Researcher: This site on the ribosomal silencing factor RsfS, from Pseudomonadota, mixes aromatic rings and leucines with acidic side chains. An antibody must cover the greasy surface without leaving polar groups buried and unpartnered.

The target sequence is: MNTDQITAAVVEAIEDIKGQDIVVLDVSAQSSLFERMVIASADSTRQTKAIAHNVQEKLKEAGIPDQGIEGLASGEWVLLDLGSVIVHVMQPAVRQYYNLEALWSAAADQRSRRQSEA

The starting antibody Fv is: VH: QVQLVQSGAEVKKPGSSVKVSCKASGGSSKTYAISWVRQAPGQGLEYLGEVIELVNYTNYNKKFKGRVTITADKSTSTAYMELSSLRSEDTAVYYCARPKAFVSDDDDSREYWGQGTMVTVSS VL: DVVMTQSPLSLPVTLGQPASISCRSSQSLVYSSGTNYLNWFQQRPGQSPRRLIYKASNRESGVPDRFSGSGSGTDFTLKISRVEAEDVGVYYCMQTFYAPRTFGQGTKLEIK

Co-folded model of the target and the binder:
């Protein structure tokens, strides 16, 4: 499966468990380590864990085993590493605090500012 | 059980830089935020920033105008805080802290603090 | 940045008597779920800070039940039902809802 196919399978697996506010970011210009970031929310730690487990199982069945999963014990922020795709399932308040969407969306502007300041 | 051990006290001249280390034992720094907080003599606590190495996340208190750099080394389970262009008002005790994984209240891991590193900036 | 304002800044208390510390936030710290992202810390003389209360009202493991936290939105309170000698130190509130995290000024608790 290519990165686009993996991303589509991840989004579907999140939707299966009623994941909310799903955002897909193309980060290939900002990162050499991965190409896509998928961010979703759940209302409870139990639902966060269920979403993360479903993504993990669906991608494993499709031949894409994860390279690691973090934060599963608490369920406030679960990170799933699928190689070219990184999945974040976050409780909404955690998502608001870290604001990864703004950080990665602004990366090109940050590079331009750093170059002009150097 | 997690312990955070910081590097020793430092005496620095104005305009120089300091790099304080924070080594976590009994766990991995990649999974948790490592935060940095300072306390000037007789003053309150002041947040500097944090890092989560796994996702290259960093966040800095804008008050320091880019003088703070926070990094982590996964191979040694060690986080670093570097403060550049030192001024006399940067004299403080610098603490690292390891909150629960991803701001969790259901996790067994507790919030841990290093012992502090005194940094004195004097001419 | 979110400004956290504590009162009083100095709190002399007789042993065995209650103590109460207020913390006010310049912005609401309650999320739509009802959760408040406000922590309380204790710093004993010469020691590193330690967390006492998280999410406004939850005691950290190992914290005596004489400590309690309450409040919502912008107004929060830490109470000590009966002050003991070991409670001497400085108490800080800290919000964790908006980056960067910000502390109150601290309240110095002393035995009079």
């Amino acid at each position: 499966m290519n990165t686009d196919q993996i991303t589509a399978a991840v989004v579907e697996a999140i939707e299966d468990i009623k994941g909310q506010d799903i955002v897909v970011l193309d980060v290939s210009a900002q990162s050499s380590l991965f190409e896509r970031m998928v961010i979703a929310s759940a209302d409870s730690t139990r639902q966060t864990k269920a979403i993360a487990h479903n993504v993990q199982e669906k991608l494993k069945e499709a031949g894409i085993p994860d390279q690691g999963i973090e934060g599963l014990a608490s369920g406030e922020w679960v990170l799933l590493d699928l190689g070219s795709v990184i999945v974040h399932v976050m409780q909404p308040a955690v998502r608001q605090y870290y604001n990864l969407e703004a950080l990665w969306s602004a990366a090109a502007d940050q590079r331009s500012r750093r170059q002009s300041e150097a | 059980q997690v312990q955070l051990v910081q590097s020793g006290a430092e005496v620095k001249k104005p305009g120089s830089s300091v790099k304080v280390s924070c080594k976590a034992s009994g766990g991995s720094s990649k999974t948790y935020a490592i935060s940095w907080v300072r306390q000037a003599p007789g003053q309150g606590l002041e947040y500097l920033g944090e890092v989560i190495e796994l996702v290259n996340y960093t966040n800095y208190n804008k008050k320091f105008k880019g003088r703070v750099t926070i990094t982590a080394d996964k191979s040694t389970s060690t986080a670093y805080m570097e403060l550049s262009s030192l001024r006399s008002e940067d004299t403080a005790v610098y603490y690292c802290a390891r909150p629960k994984a991803f701001v969790s209240d259901d996790d067994d891991s507790r919030e841990y603090w290093g012992q502090g590193t005194m940094v004195t900036v004097s001419s | 940045d979110v400004v956290m304002t504590q009162s009083p800044l100095s709190l002399p208390v007789t042993l065995g008597q209650p103590a109460s510390i207020s913390c006010r936030s310049s912005q609401s710290l309650v999320y739509s779920s009802g959760t408040n992202y406000l922590n309380w810390f204790q710093q004993r003389p010469g020691q590193s800070p330690r967390r006492l209360i998280y999410k406004a009202s939850n005691r950290e493991s190992g914290v005596p039940d004489r400590f309690s936290g309450s409040g919502s939105g912008t107004d929060f309170t830490l109470k000590i039902s009966r002050v003991e000698a070991e409670d001497v130190g400085v108490y800080y509130c800290m919000q964790t809802f908006y980056a960067p995290r910000t502390f109150g000024q601290g309240t110095k608790l002393e035995i009079k």

How do they meet?

Modeller: All structures here, and all verdicts on binding, come from computation rather than measurement. Numbering is sequential along each chain.

Heavy-chain CDR-H2 covers target Trp77, Leu79 and Tyr98, while heavy-chain Glu50 and light-chain Arg101 hydrogen-bond to target Tyr97. Light-chain Lys55 forms a salt bridge with target Glu76. Each mutant is compared with the parent, meaning the best design so far.

Researcher: What happens with heavy-chain N56P and light-chain Y31R?

Modeller: The mutant is predicted to bind worse. Light-chain Tyr31 in CDR-L1 rests against target Pro92 and Ala93, whereas heavy-chain Asn56 in CDR-H2 has no stable contact. Arginine may suit that nonpolar patch poorly, or proline may distort CDR-H2, but the mutant has no reliable pose to inspect.

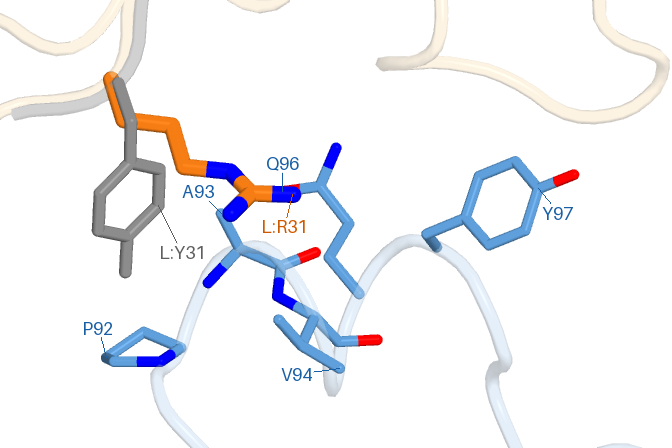
Light-chain Y31R, overlaid on the parent's pose near target Pro92 and Ala93, with the old side chain gray, the new one orange and target residues blue. Only one of the repeated predictions is pictured each time, with dashes for its possible hydrogen bonds; the text follows the consensus of the predictions, so the two can differ.

Researcher: And heavy-chain N59F with S104Y?

Modeller: The calculation disfavors them. In the parent, Asn59 in CDR-H2 only grazes target Tyr97, and Ser104 in CDR-H3 makes no lasting contact. Rings may crowd places held by small polar residues, though the mutant cannot be placed with confidence.

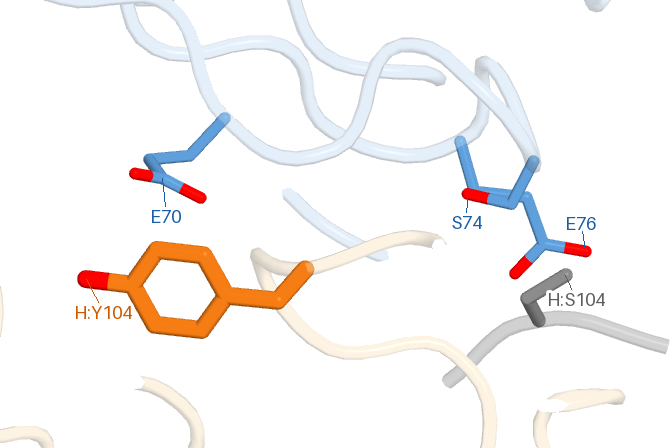
Heavy-chain S104Y, overlaid on the parent's pose near target Glu70, Ser74 and Glu76.

Researcher: What about light-chain Y98W and A99I, in CDR-L3?

Modeller: Together they are predicted to be strongly deleterious. Light-chain Ala99 sits against target Tyr97, and light-chain Tyr98 brushes target Gln96 and Tyr97. Both edits add bulk beside this helix, so crowding is plausible, but the new contacts are uncertain.

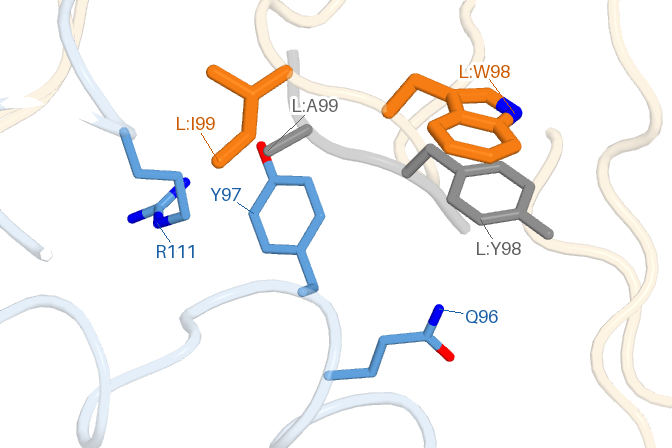
Light-chain A99I and Y98W, with target Gln96, Tyr97 and Arg111.

Researcher: How does heavy-chain Y57N fare with light-chain Y98L?

Modeller: This mutant is predicted to bind far worse. Heavy-chain Tyr57 in CDR-H2 lies against target Tyr98, Leu100 and Leu103, a hydrophobic patch that a small amide would probably cover poorly. No dependable pose emerges, however, and replacing the lightly engaged light-chain tyrosine may contribute.

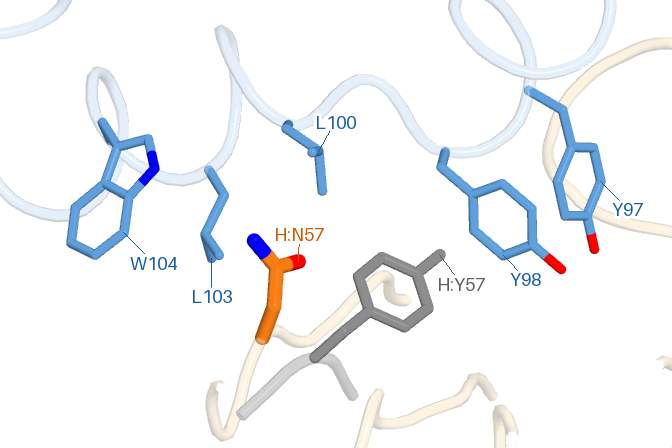
Heavy-chain Y57N, with target Tyr98, Leu100 and Leu103.

Researcher: What does heavy-chain F102P do?

Modeller: It is predicted to bind far better, and becomes the parent. Phe102 in CDR-H3 contacts only target Trp77, whereas proline nestles against target Glu76, Trp77, Val94 and Tyr98. Heavy-chain Asp105 also gains a backbone hydrogen bond to target Glu70. Proline's compact ring probably fits more closely, and its restricted backbone may hold the loop in a suitable shape.

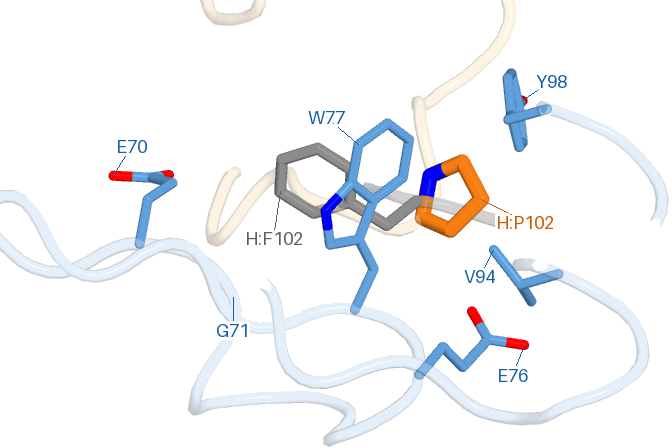
Heavy-chain F102P, with target Glu76, Trp77, Val94 and Tyr98.

Researcher: And heavy-chain Y57V and V103I, with light-chain V30L?

Modeller: The calculation strongly disfavors the combination. Heavy-chain Val57 keeps target Leu100 and reaches Leu103, but loses the tyrosine's contact with target Tyr98. Nearby, heavy-chain Leu54 and Val55 lose target Leu79, and Val55 also loses target His88.

Heavy-chain Ile103 adds contact with target Leu79, and heavy-chain Glu50 gains a hydrogen bond to target Tyr98, apparently without compensating. Light-chain position 30 has no steady contact either way. Loosened CDR-H2 packing is a plausible cause.

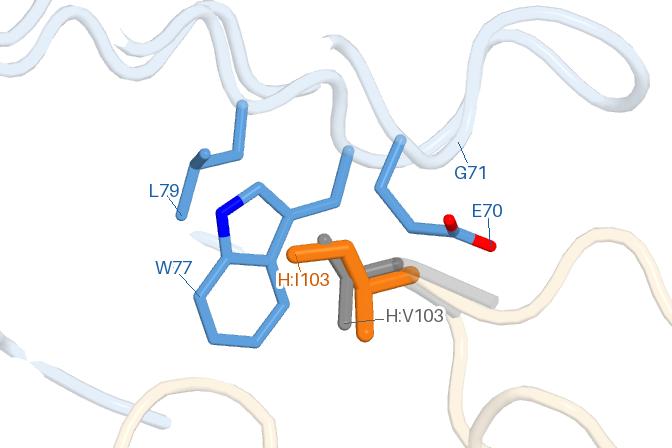
Heavy-chain V103I, with target Gly71, Trp77 and Leu79.

Researcher: What about heavy-chain V103I alone?

Modeller: It is predicted to be neutral, so the parent keeps valine. Both residues lie against target Trp77 and form a backbone-to-backbone hydrogen bond with target Gly71. Isoleucine also reaches target Leu79, but heavy-chain Leu54 loses that contact and heavy-chain Asp105 lets go of target Glu70, which looks like an even trade. This points toward Y57V in the previous mutant, without isolating it.

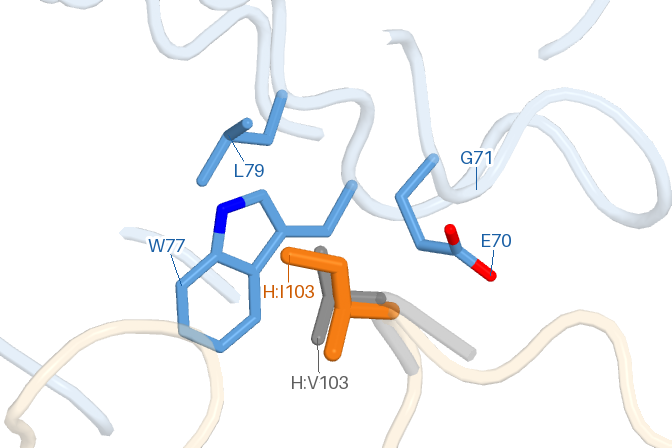
Heavy-chain V103I, with target Glu70, Gly71, Trp77 and Leu79.

Researcher: How do heavy-chain T31S and A33E fare, in CDR-H1?

Modeller: They are predicted to be beneficial, and both carry forward. Neither old residue holds a steady contact in the parent. Ser31 just reaches target Glu70, while Glu33 hydrogen-bonds to target Tyr98. A carboxylate is a good acceptor for a tyrosine hydroxyl, making Glu33 an attractive explanation, but no mutant separates the two edits.

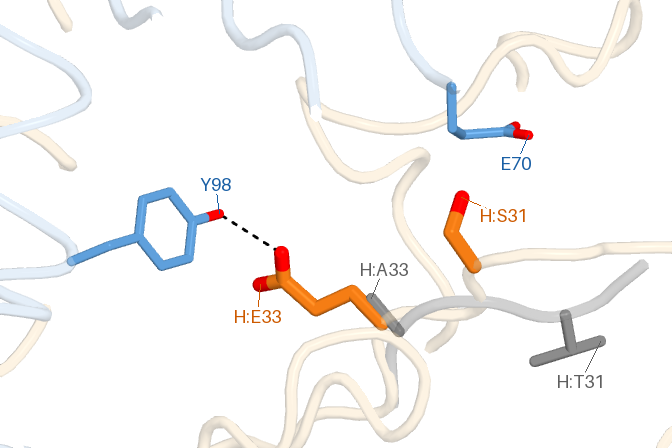
Heavy-chain T31S and A33E near target Glu70 and Tyr98, with the old binder overlaid on the new pose.

Researcher: And heavy-chain K30S with S109E?

Modeller: Predicted binding stays about the same, and the parent is retained. Position 30 in CDR-H1 and position 109 in CDR-H3 make no stable target contact before or after, which may be why the shift in charge matters little.

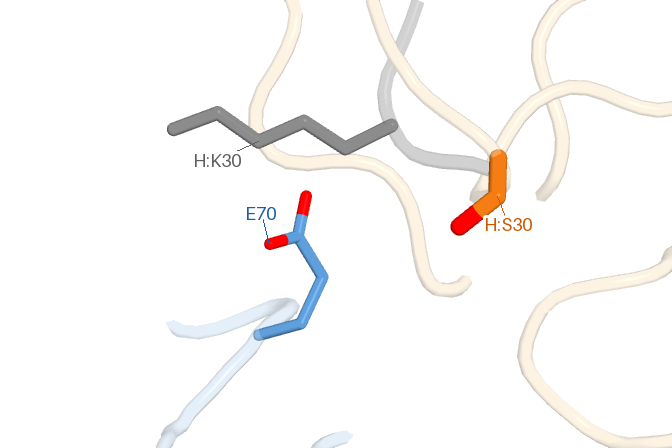
Heavy-chain K30S, with target Glu70.

Researcher: What happens with heavy-chain I52W?

Modeller: It is predicted to be strongly deleterious. Tryptophan contacts target Trp77 and Tyr98, as isoleucine does, but the surrounding fit changes. Heavy-chain Leu54, Val55 and Pro102 lose contact with target Glu70, Leu79 and Glu76, respectively, although Pro102 gains a backbone hydrogen bond to target Ser74. The large indole in CDR-H2 probably props its neighbors away from the surface.

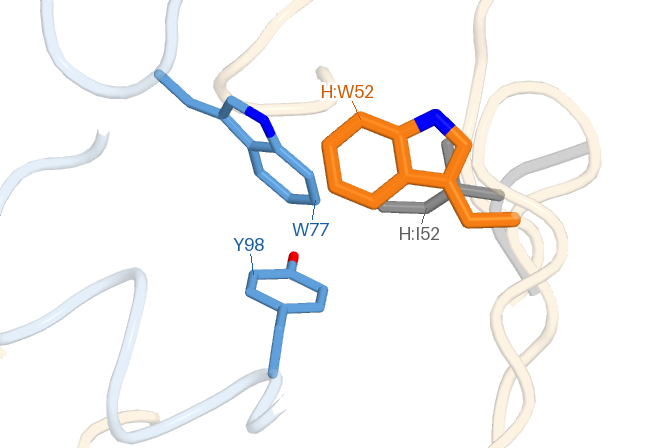
Heavy-chain I52W, with target Trp77 and Tyr98.

Researcher: What about heavy-chain N56V, P102L and V103E?

Modeller: That mutant is predicted to bind far worse. The pose shifts, and Leu102 merely skims target Glu70, Gly71 and Ser74, giving up proline's packing. Glu103 loses valine's contacts with target Gly71 and Trp77, and Val56 lacks the contact that Asn56 makes with target Trp104 in this parent. Heavy-chain Asp105 also leaves target Glu70. CDR-H3 appears to come unseated, though no single edit can be blamed.

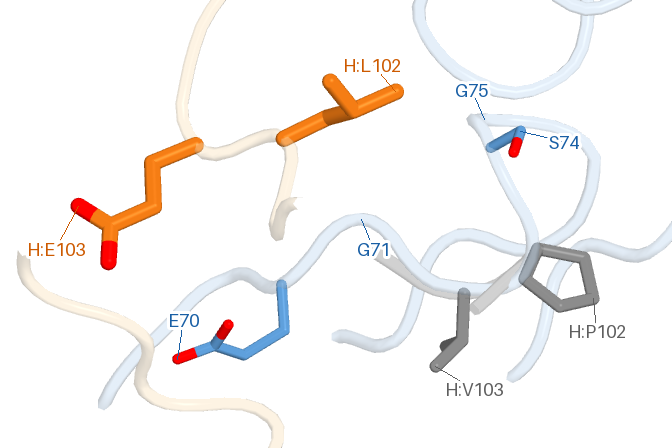
Heavy-chain P102L and V103E near target Glu70, Gly71 and Ser74, with the old binder overlaid on the new pose.

Researcher: And heavy-chain K30S, P99G and S109E?

Modeller: The calculation favors this mutant, which becomes the parent. None of these positions has a steady target contact before or after, so contacts do not explain it. Since K30S with S109E is predicted to be neutral, P99G appears to make the difference, at least in their company. Glycine may let the base of CDR-H3 adopt angles that proline forbids.

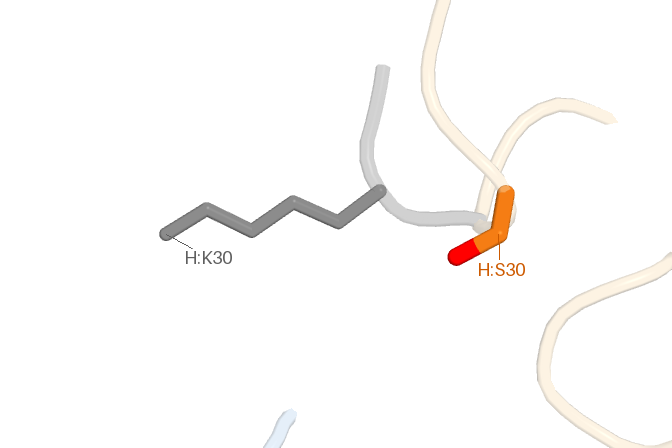
Heavy-chain K30S, with the old binder overlaid on the new pose and no target residue close enough to draw.

Researcher: What does heavy-chain N56K do?

Modeller: The edit is predicted to be neutral and is not kept. Asn56 now only brushes target Leu103 and Trp104, while lysine lies against Trp104. That added contact may be offset by the cost of ordering a long, flexible side chain.

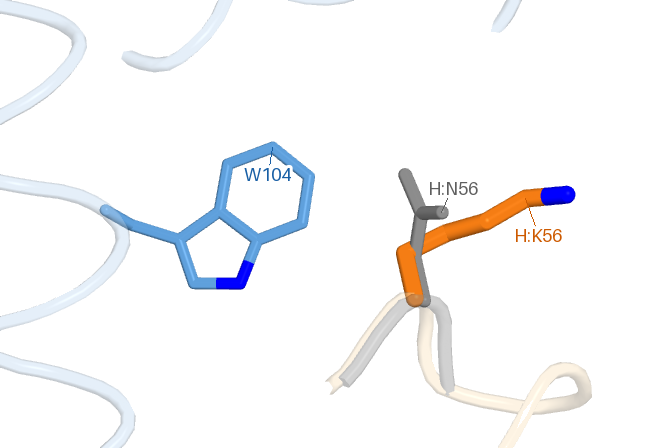
Heavy-chain N56K, with target Trp104.

Researcher: How about heavy-chain L54N, V55F and S104N?

Modeller: They are disfavored by the calculation. Asn54 loses leucine's packing against target Glu70 and Leu79. Phe55 keeps target Trp77 and Leu79 but loses His88, and position 104 grazes target Glu70 either way. Heavy-chain Asp105 loses its hold on that glutamate, while light-chain Phe97 and Tyr98 gain contacts with target Gln96. Poorer coverage of the target's strands probably outweighs those gains.

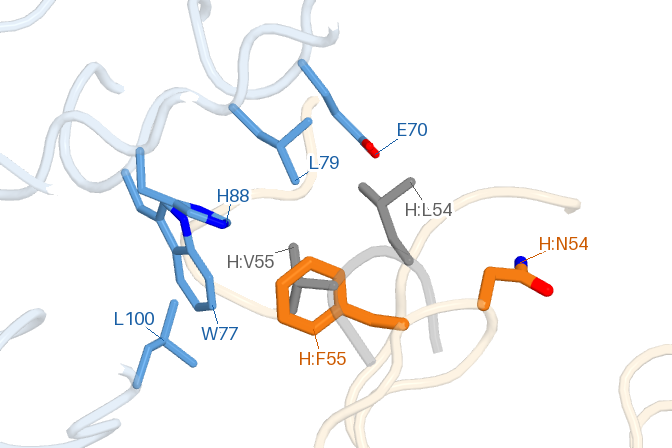
Heavy-chain V55F and L54N, with target Glu70, Trp77, Leu79 and His88.

Researcher: Which design ranks best overall?

Modeller: The one carrying heavy-chain K30S, T31S, A33E, P99G, F102P and S109E, with the light chain unchanged. It is predicted to bind far better than the start, with a confidently modelled interface.

Its sequence is: VH: QVQLVQSGAEVKKPGSSVKVSCKASGGSSSSYEISWVRQAPGQGLEYLGEVIELVNYTNYNKKFKGRVTITADKSTSTAYMELSSLRSEDTAVYYCARGKAPVSDDDDEREYWGQGTMVTVSS VL: DVVMTQSPLSLPVTLGQPASISCRSSQSLVYSSGTNYLNWFQQRPGQSPRRLIYKASNRESGVPDRFSGSGSGTDFTLKISRVEAEDVGVYYCMQTFYAPRTFGQGTKLEIK

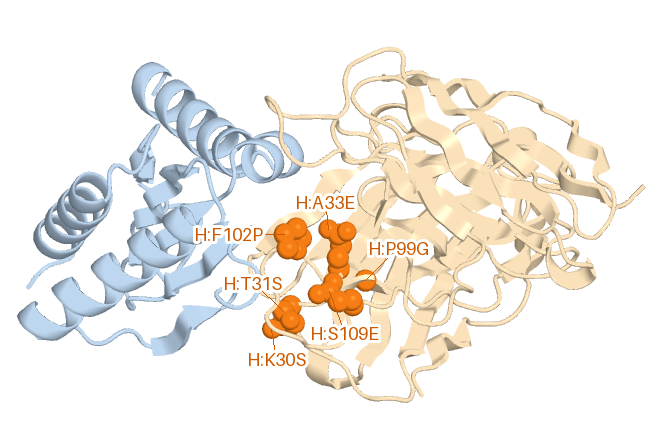
The whole final complex, with the target pale blue, the binder pale orange and side chains that differ from the start as orange spheres.

Researcher: What does this target want from a binder?

Modeller: The predictions favor closely fitted hydrophobic packing around target Trp77, Leu79 and Tyr98. On the heavy chain, that means proline at 102, valine or isoleucine at 103, aliphatic residues at 52, 54 and 55, and tyrosine at 57, with glycine at 99 perhaps helping indirectly.

In the favored design, heavy-chain Glu33 and Glu50 and light-chain Arg101 supply hydrogen bonds to the target's tyrosines, and heavy-chain Val103 and Asp105 bond to the backbone of the target's Gly71 loop. Light-chain Tyr31 and small Ala99 cover the helix, while light-chain Lys55 pairs with target Glu76.

The predictions argue against a bulky ring at heavy-chain 52. Less directly, since those edits come in groups, they also discourage extra bulk in CDR-L3 and polar replacements at heavy-chain 54, 57 and 103.